# Nanobody variants against a Sphingomonas DUF3617 family protein

The target was a DUF3617 family protein from Sphingomonas, possibly a single domain of it.

Target sequence: MTGRVRYAFLGVALTAAAPATLLSQIAPGLWEFSGPRNAPVRRVCLREPEVLARVEHQRRNCTQSIVRNDSITAIVDYTCPGAGFGNSKITMLTPRSMRIETQGISGEAPFAYVVQARRIGPCPAH

Starting nanobody, numbered sequentially along the chain: QVQLQESGGGLVQPGGSLRLSCAASGLTSSAITWSWYRQAPGKERELVATTLSGSGITQYADSVKGRFTISRDNAKNTVSLQMNSLKPEDTAVYYCNLAGPVRGDNYNYWGQGTQVTVSS

All structures and changes in binding described here were computed, not measured.

## p.Ser55Leu, p.Ile57Val, p.Tyr107Phe and p.Asn108Arg

For binding to the target, these mutations were predicted to be strongly detrimental, and the starting design remained the parent sequence. In the parent's CDR2, Ser55 hydrogen-bonded to target Asp77, and Ile57 lay against target Asp77 and Phe85. The two CDR3 residues hardly reached the target. No reliable complex emerged for the variant, but losing a hydroxyl at 55 and shortening 57 may have loosened CDR2.

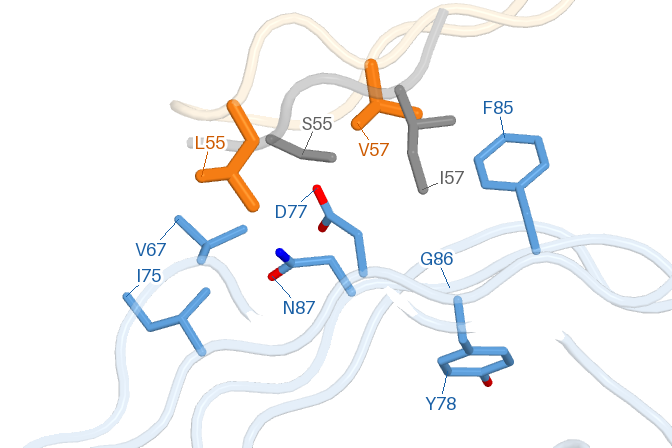
Binder p.Ile57Val and p.Ser55Leu near target Asp77, Phe85 and Asn87, with old side chains gray, new ones orange and target residues blue. In every panel, a dashed line is a polar contact in that particular model; the discussion ignores those that don't recur across predictions.

## p.Ser35Arg and p.Asp105Thr

Under this pair, predicted binding was far worse, and the parent sequence was kept. Binder Ser35 in CDR1 had only grazed target Ile105, as binder Asp105 in CDR3 had target Arg37. The variant could not be placed with confidence. A long, charged arginine may have fitted poorly beside the hydrophobic Ile105, though such faint contacts left the cause open.

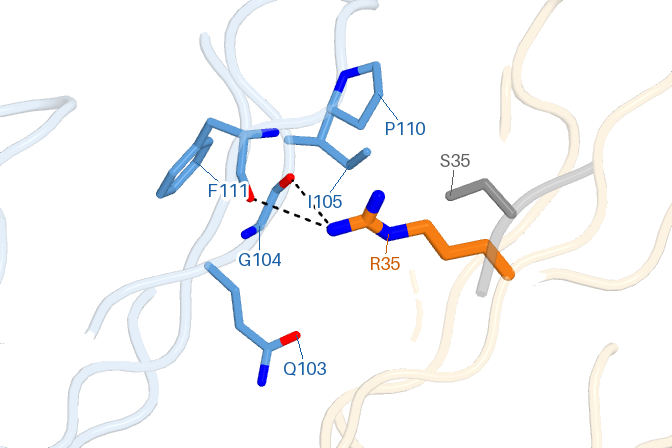
Binder p.Ser35Arg near target Gln103, Ile105 and Pro110.

## p.Pro101Ala and p.Asn106Gln

This CDR3 variant was predicted to be affinity-enhancing and became the parent sequence. Binder Pro101 had rested on target Glu101, Gln103 and Tyr113, of which alanine kept only Tyr113. The longer Gln106 retained asparagine's contact with Tyr113 and also reached target Pro36. Hydrogen bonds from binder Thr33 to target Gln103 and binder Gly56 to target Asp77 were lost, so the contacts did not readily explain the gain.

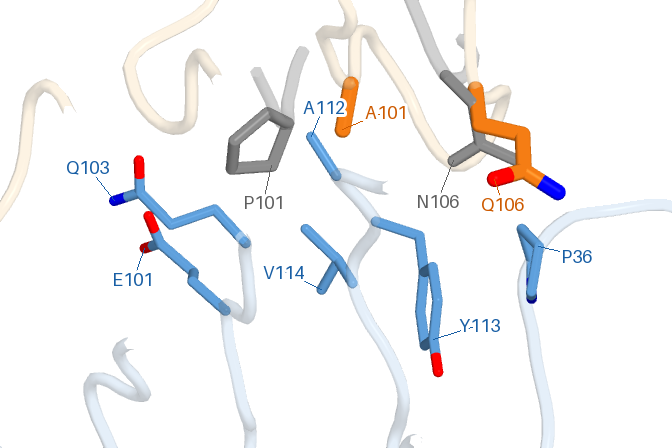
Binder p.Pro101Ala and p.Asn106Gln with target Pro36, Glu101, Gln103 and Tyr113.

## p.Ile32Arg, p.Ser55Arg, p.Gln59Tyr and p.Gln106Asn

Within the binder, these changes decreased predicted affinity and were not retained. Returning to Asn106 gave up packing on target Pro36 and Tyr113. Arg55 met target Val67 instead of Asn87, and binder Ile57 came away from target Phe85. Positions 32 and 59 kept much the same contacts, so the cost plausibly lay at 55 or 106.

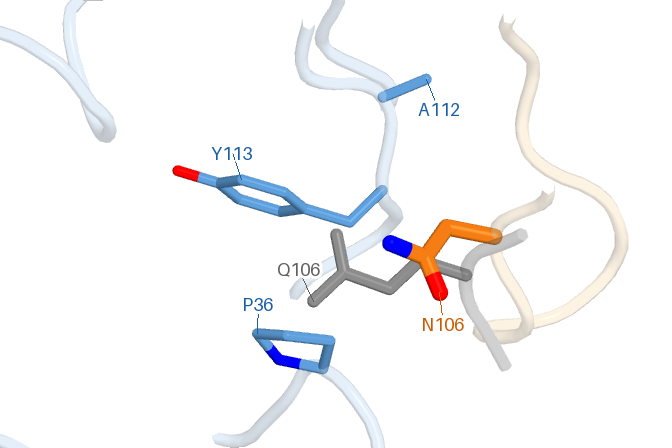
Binder p.Gln106Asn near target Pro36, Ala112 and Tyr113.

## p.Thr33Val, p.Thr50Ser, p.Gly54Arg and p.Ile57Leu

These mutations were modelled as beneficial for binding, and all entered the parent sequence. In CDR2, Gly54 had scarcely touched target Asn87. Arg54 formed a salt bridge with target Glu101, hydrogen-bonded to Asn87 and Gln103, and packed against Lys89. In CDR1, Val33 traded threonine's hydrogen bonds to the target backbone for wider packing across target Gln103, Gly104, Ile105 and Pro110. Ser50 and Leu57 kept their predecessors' partners.

CDR3 also gained hydrogen bonds, from binder Gly104 and Asp105 to the backbone of target Val114 and Arg37, respectively. The arginine's charge and reach offered an attractive explanation, but its share was not isolated.

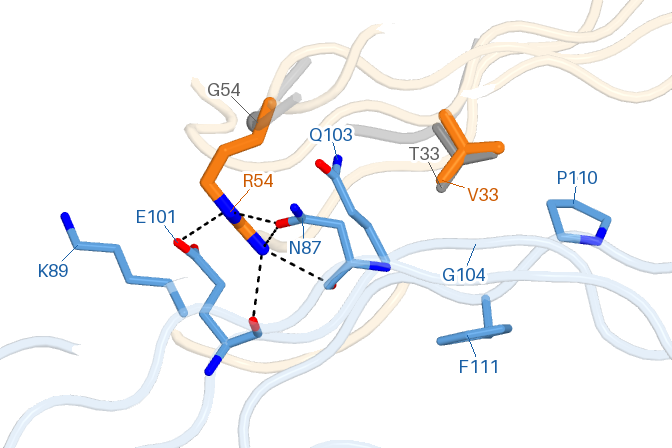
Binder p.Thr33Val and p.Gly54Arg with target Asn87, Glu101, Gln103 and Pro110.

## p.Leu57Trp, p.Ala101Ser, p.Gly104Ser and p.Tyr107Ile

With these mutations, computed binding was much worse, and the parent sequence stood. Trp57 extended leucine's packing to target Tyr78 and Thr79, and Ser101 settled on target Tyr113, while Ile107 made no lasting contact. However, binder Ser104 paired its backbone with target Arg37 instead of Val114, and binder Asp105 lost Arg37. Glycine permits backbone angles that other residues resist, so a rearranged CDR3 may have outweighed the added packing.

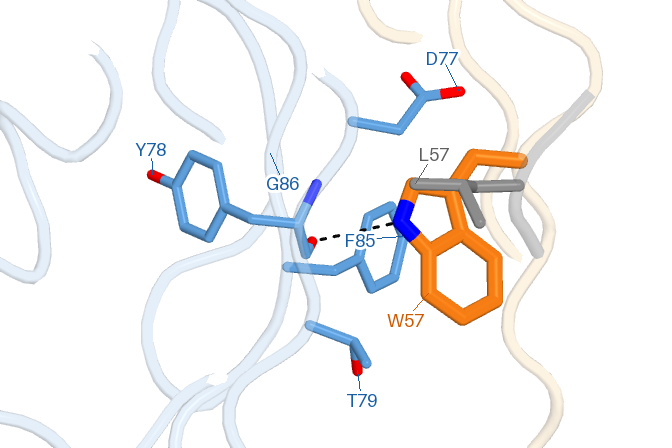
Binder p.Leu57Trp with target Asp77, Tyr78, Thr79 and Phe85.

## p.Ser55Arg and p.Tyr107Asn

The variant carrying this pair was predicted to be affinity-lowering and was set aside. Ser55 had bonded to target Asp77 and packed on Asn87, whereas Arg55 found no stable partner despite the nearby acid. Position 107 stayed peripheral. The binder shifted, and its Ile32 lost a backbone hydrogen bond to target Gln103, suggesting that arginine was too long for the serine's site.

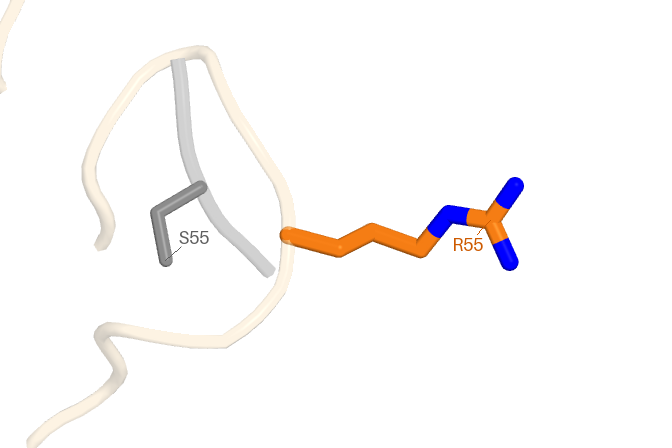
Binder p.Ser55Arg, with the earlier binder overlaid on the new pose and no target residue close enough to draw.

## p.Val33Arg, p.Ser50Thr, p.Ser55Ala and p.Leu57Val

These changes sharply decreased the binder's expected affinity, and none was kept. No dependable pose was found. Arg33 put a bulky charge where valine had packed on target Ile105 and Pro110, a plausible mismatch. Ala55 removed the hydroxyl that bonded to target Asp77, and Val57 shortened a side chain lying on target Phe85. Thr50 seemed less suspect, having been accommodated in earlier parents.

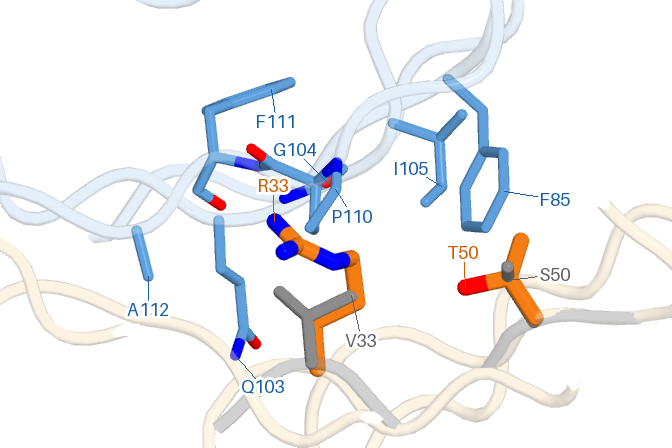
Binder p.Val33Arg and p.Ser50Thr, overlaid on the earlier design's pose, near target Phe85, Ile105 and Pro110.

## p.Ser50Trp, p.Leu57Gln, p.Gly100Leu and p.Gln106Val

For predicted binding, this set was highly detrimental, leaving the parent sequence unchanged. The variant had no trustworthy pose, so any cause was inferred. Tryptophan may have crowded the space Ser50 occupied against target Phe85 and Ile105, while Gln57 made a hydrophobic contact polar. Leu100 added bulk near target Ala112, and Val106 lacked the amide with which glutamine could bond to the backbone of target Pro110 and Ala112.

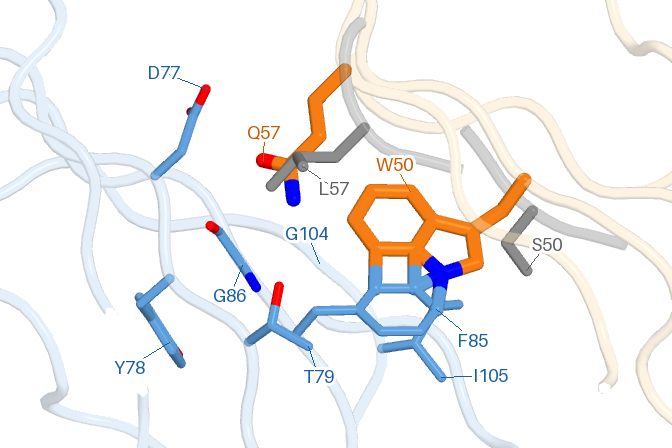
Binder p.Leu57Gln and p.Ser50Trp near target Asp77, Phe85 and Ile105.

## p.Ser53Asn, p.Arg54Trp, p.Ala99Val and p.Ala101Phe

Under these mutations, modelled binding was worse, and they were dropped. Trp54 still packed along the target strands but lost arginine's salt bridge to Glu101 and hydrogen bonds to Asn87. Asn53 preserved the bond to target Gln103. In CDR3, Val99 added target Phe111 and Phe101 covered target Ala112 to Val114, yet binder Gly104 lost its backbone bond to Val114. More packing apparently did not compensate for the missing polar interactions.

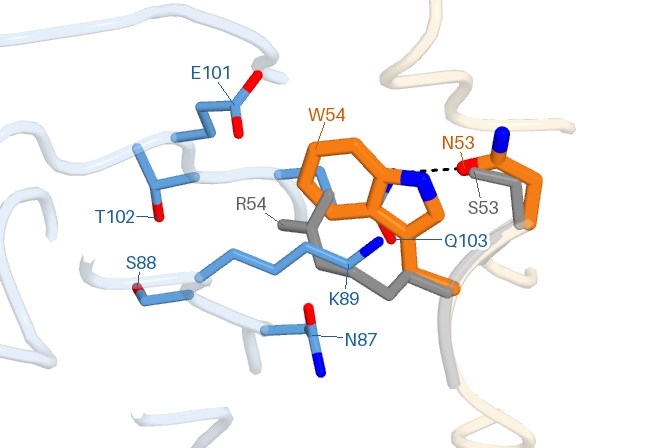
Binder p.Arg54Trp and p.Ser53Asn with target Asn87, Lys89, Glu101 and Gln103.

## p.Ser55Gly and p.Gln59Asn

This variant was computed to be roughly affinity-preserving and did not replace the parent sequence. Asn59 packed on target Phe85 as glutamine had, though binder Arg54 lost some hydrogen bonding. Gly55 gave up serine's bond to target Asp77, but the backbone of binder Gly56 bonded to it instead, which may have offset the loss.

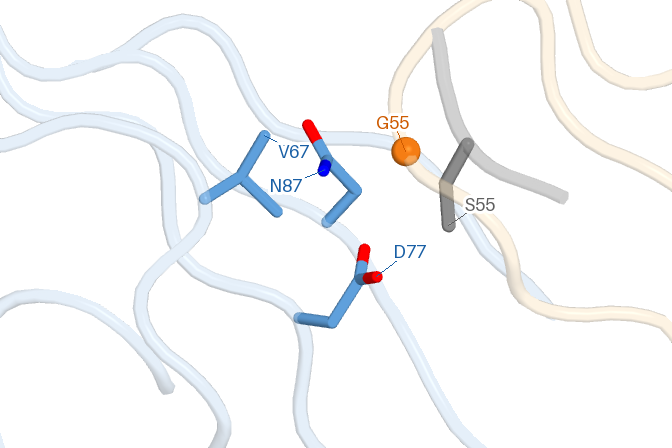
Binder p.Ser55Gly near target Val67, Asp77 and Asn87.

## p.Ser55Ala and p.Gly104Arg

Together, these changes lowered the binder's predicted affinity and were not carried forward. Neither new residue held a steady contact, so the bonds from binder Ser55 to target Asp77 and binder Gly104 to target Val114 both disappeared. The pose moved, and binder Val33 left target Pro110. Alanine offered neither serine's hydroxyl nor glycine's flexibility, but its effect could not be separated from that of Arg104.

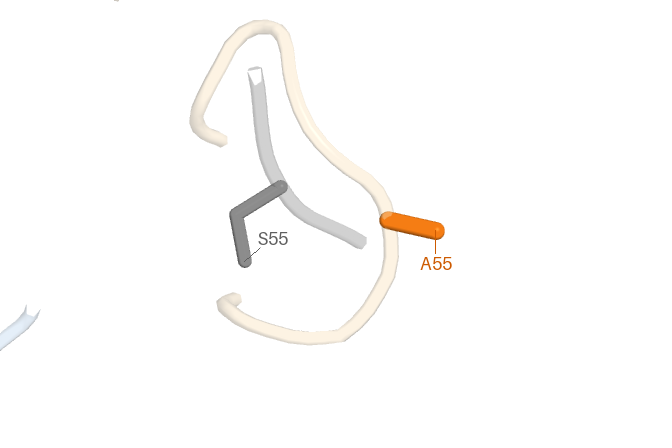
Binder p.Ser55Ala, with the earlier binder overlaid on the new pose and no target residue near enough to show.

## p.Val33Thr, p.Arg54Ser, p.Leu57Ile and p.Gln106Pro

These mutations were predicted to be detrimental to binding, so the parent sequence was retained. Ser54 was too short to reproduce arginine's network around target Glu101, and Pro106 packed on target Ala112 and Tyr113 without glutamine's hydrogen bonds. In a shifted pose, Thr33 no longer touched target Pro110, while Ile57 kept leucine's partners. The result again suggested that long polar side chains suited 54 and 106.

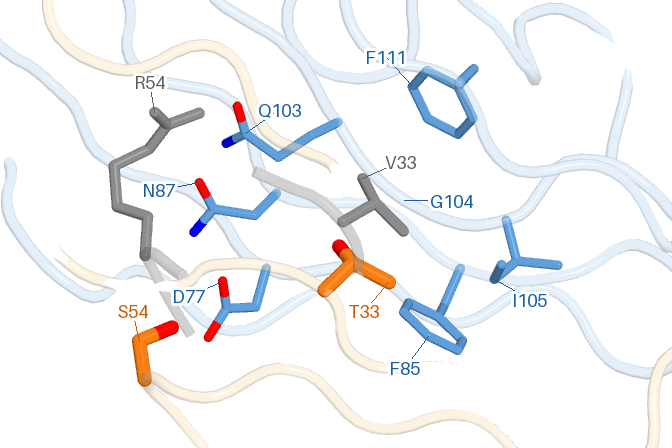
Binder p.Val33Thr and p.Arg54Ser near target Phe85, Asn87, Gln103 and Ile105.

## p.Ala31Ile, p.Leu57Phe, p.Ala99Val and p.Asn108Glu

Under this set, predicted binding was better, and the variant became the parent sequence. Phe57 spread beyond target Asp77 and Phe85 onto Tyr78, Thr79 and Gly86, as suited a flat ring on a strand surface. Ile31 in CDR1 added target Gln103 to its contact with Glu101, and Val99 added target Phe111 to Pro110. Glu108 had no steady partner, and framework Tyr37 lost its bond to the target's Glu108.

Similar packing at 57 and 99 had appeared in poorer variants, so it may have helped only with binder Arg54 and the CDR3 backbone bonds intact.

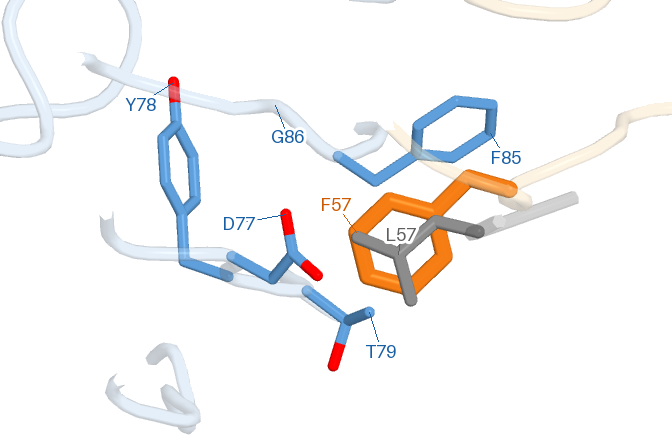
Binder p.Leu57Phe with target Asp77, Tyr78, Thr79, Phe85 and Gly86.

## p.Gln59Asn and p.Asp105Tyr

This variant was predicted to be strongly affinity-lowering and was not adopted. It yielded no credible complex. Binder Asp105 had formed a salt bridge with target Arg37, which uncharged tyrosine could not replace. Asn59 had been tolerated earlier, pointing toward Tyr105 as the cause. However, Gln59 now also reached target Ile105 and the backbone of target Glu108, so shortening it may have mattered too.

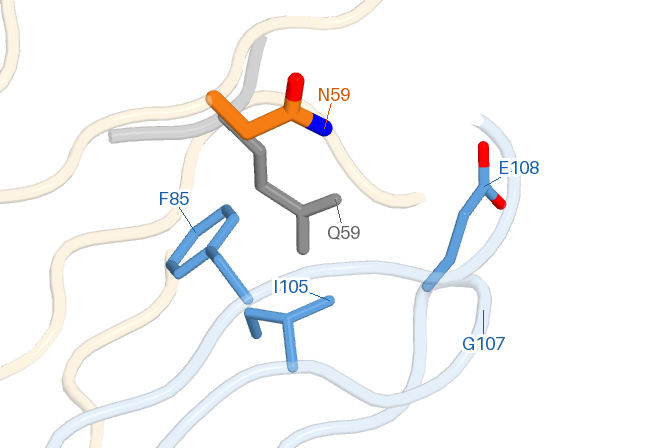
Binder p.Gln59Asn, overlaid on the earlier design's pose, near target Phe85, Ile105 and Glu108.

## The best design and the target's preferences

The best design carried p.Ala31Ile, p.Thr33Val, p.Thr50Ser, p.Gly54Arg, p.Ile57Phe, p.Ala99Val, p.Pro101Ala, p.Asn106Gln and p.Asn108Glu. It was predicted to bind far better than the start, with a confidently modelled interface.

Final sequence: QVQLQESGGGLVQPGGSLRLSCAASGLTSSIIVWSWYRQAPGKERELVASTLSRSGFTQYADSVKGRFTISRDNAKNTVSLQMNSLKPEDTAVYYCNLVGAVRGDQYEYWGQGTQVTVSS

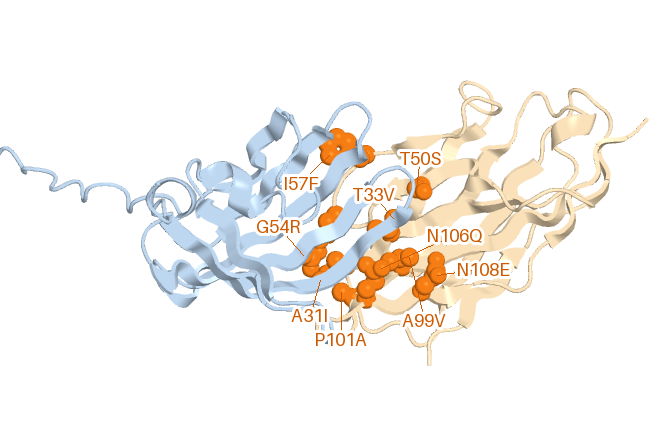
The final complex, with the target pale blue, the binder pale orange and side chains that differ from the start as orange spheres.

Mutations always came in groups, so preferences at single positions remained inferences. In CDR2, the predictions favored arginine at 54 to pair with target Glu101, serine or possibly glycine at 55 beside target Asp77, and phenylalanine at 57 across target Tyr78, Thr79 and Phe85. Small residues suited 50, against target Ile105, while binder Ile32, Ser53 and Arg54 all hydrogen-bonded to target Gln103. Branched hydrophobic residues suited 31, against target Glu101 and Gln103, and 33 and 99, around target Pro110.

In CDR3, the predictions favored alanine at 101 against target Tyr113, glycine at 104 for backbone pairing with target Val114, aspartate at 105 opposite target Arg37, and glutamine at 106 along target Phe111 and Ala112. They argued against bulky residues at 33, 35, 50 and 55, valine or glutamine at 57, and extra packing gained at the expense of the salt bridges or backbone hydrogen bonds.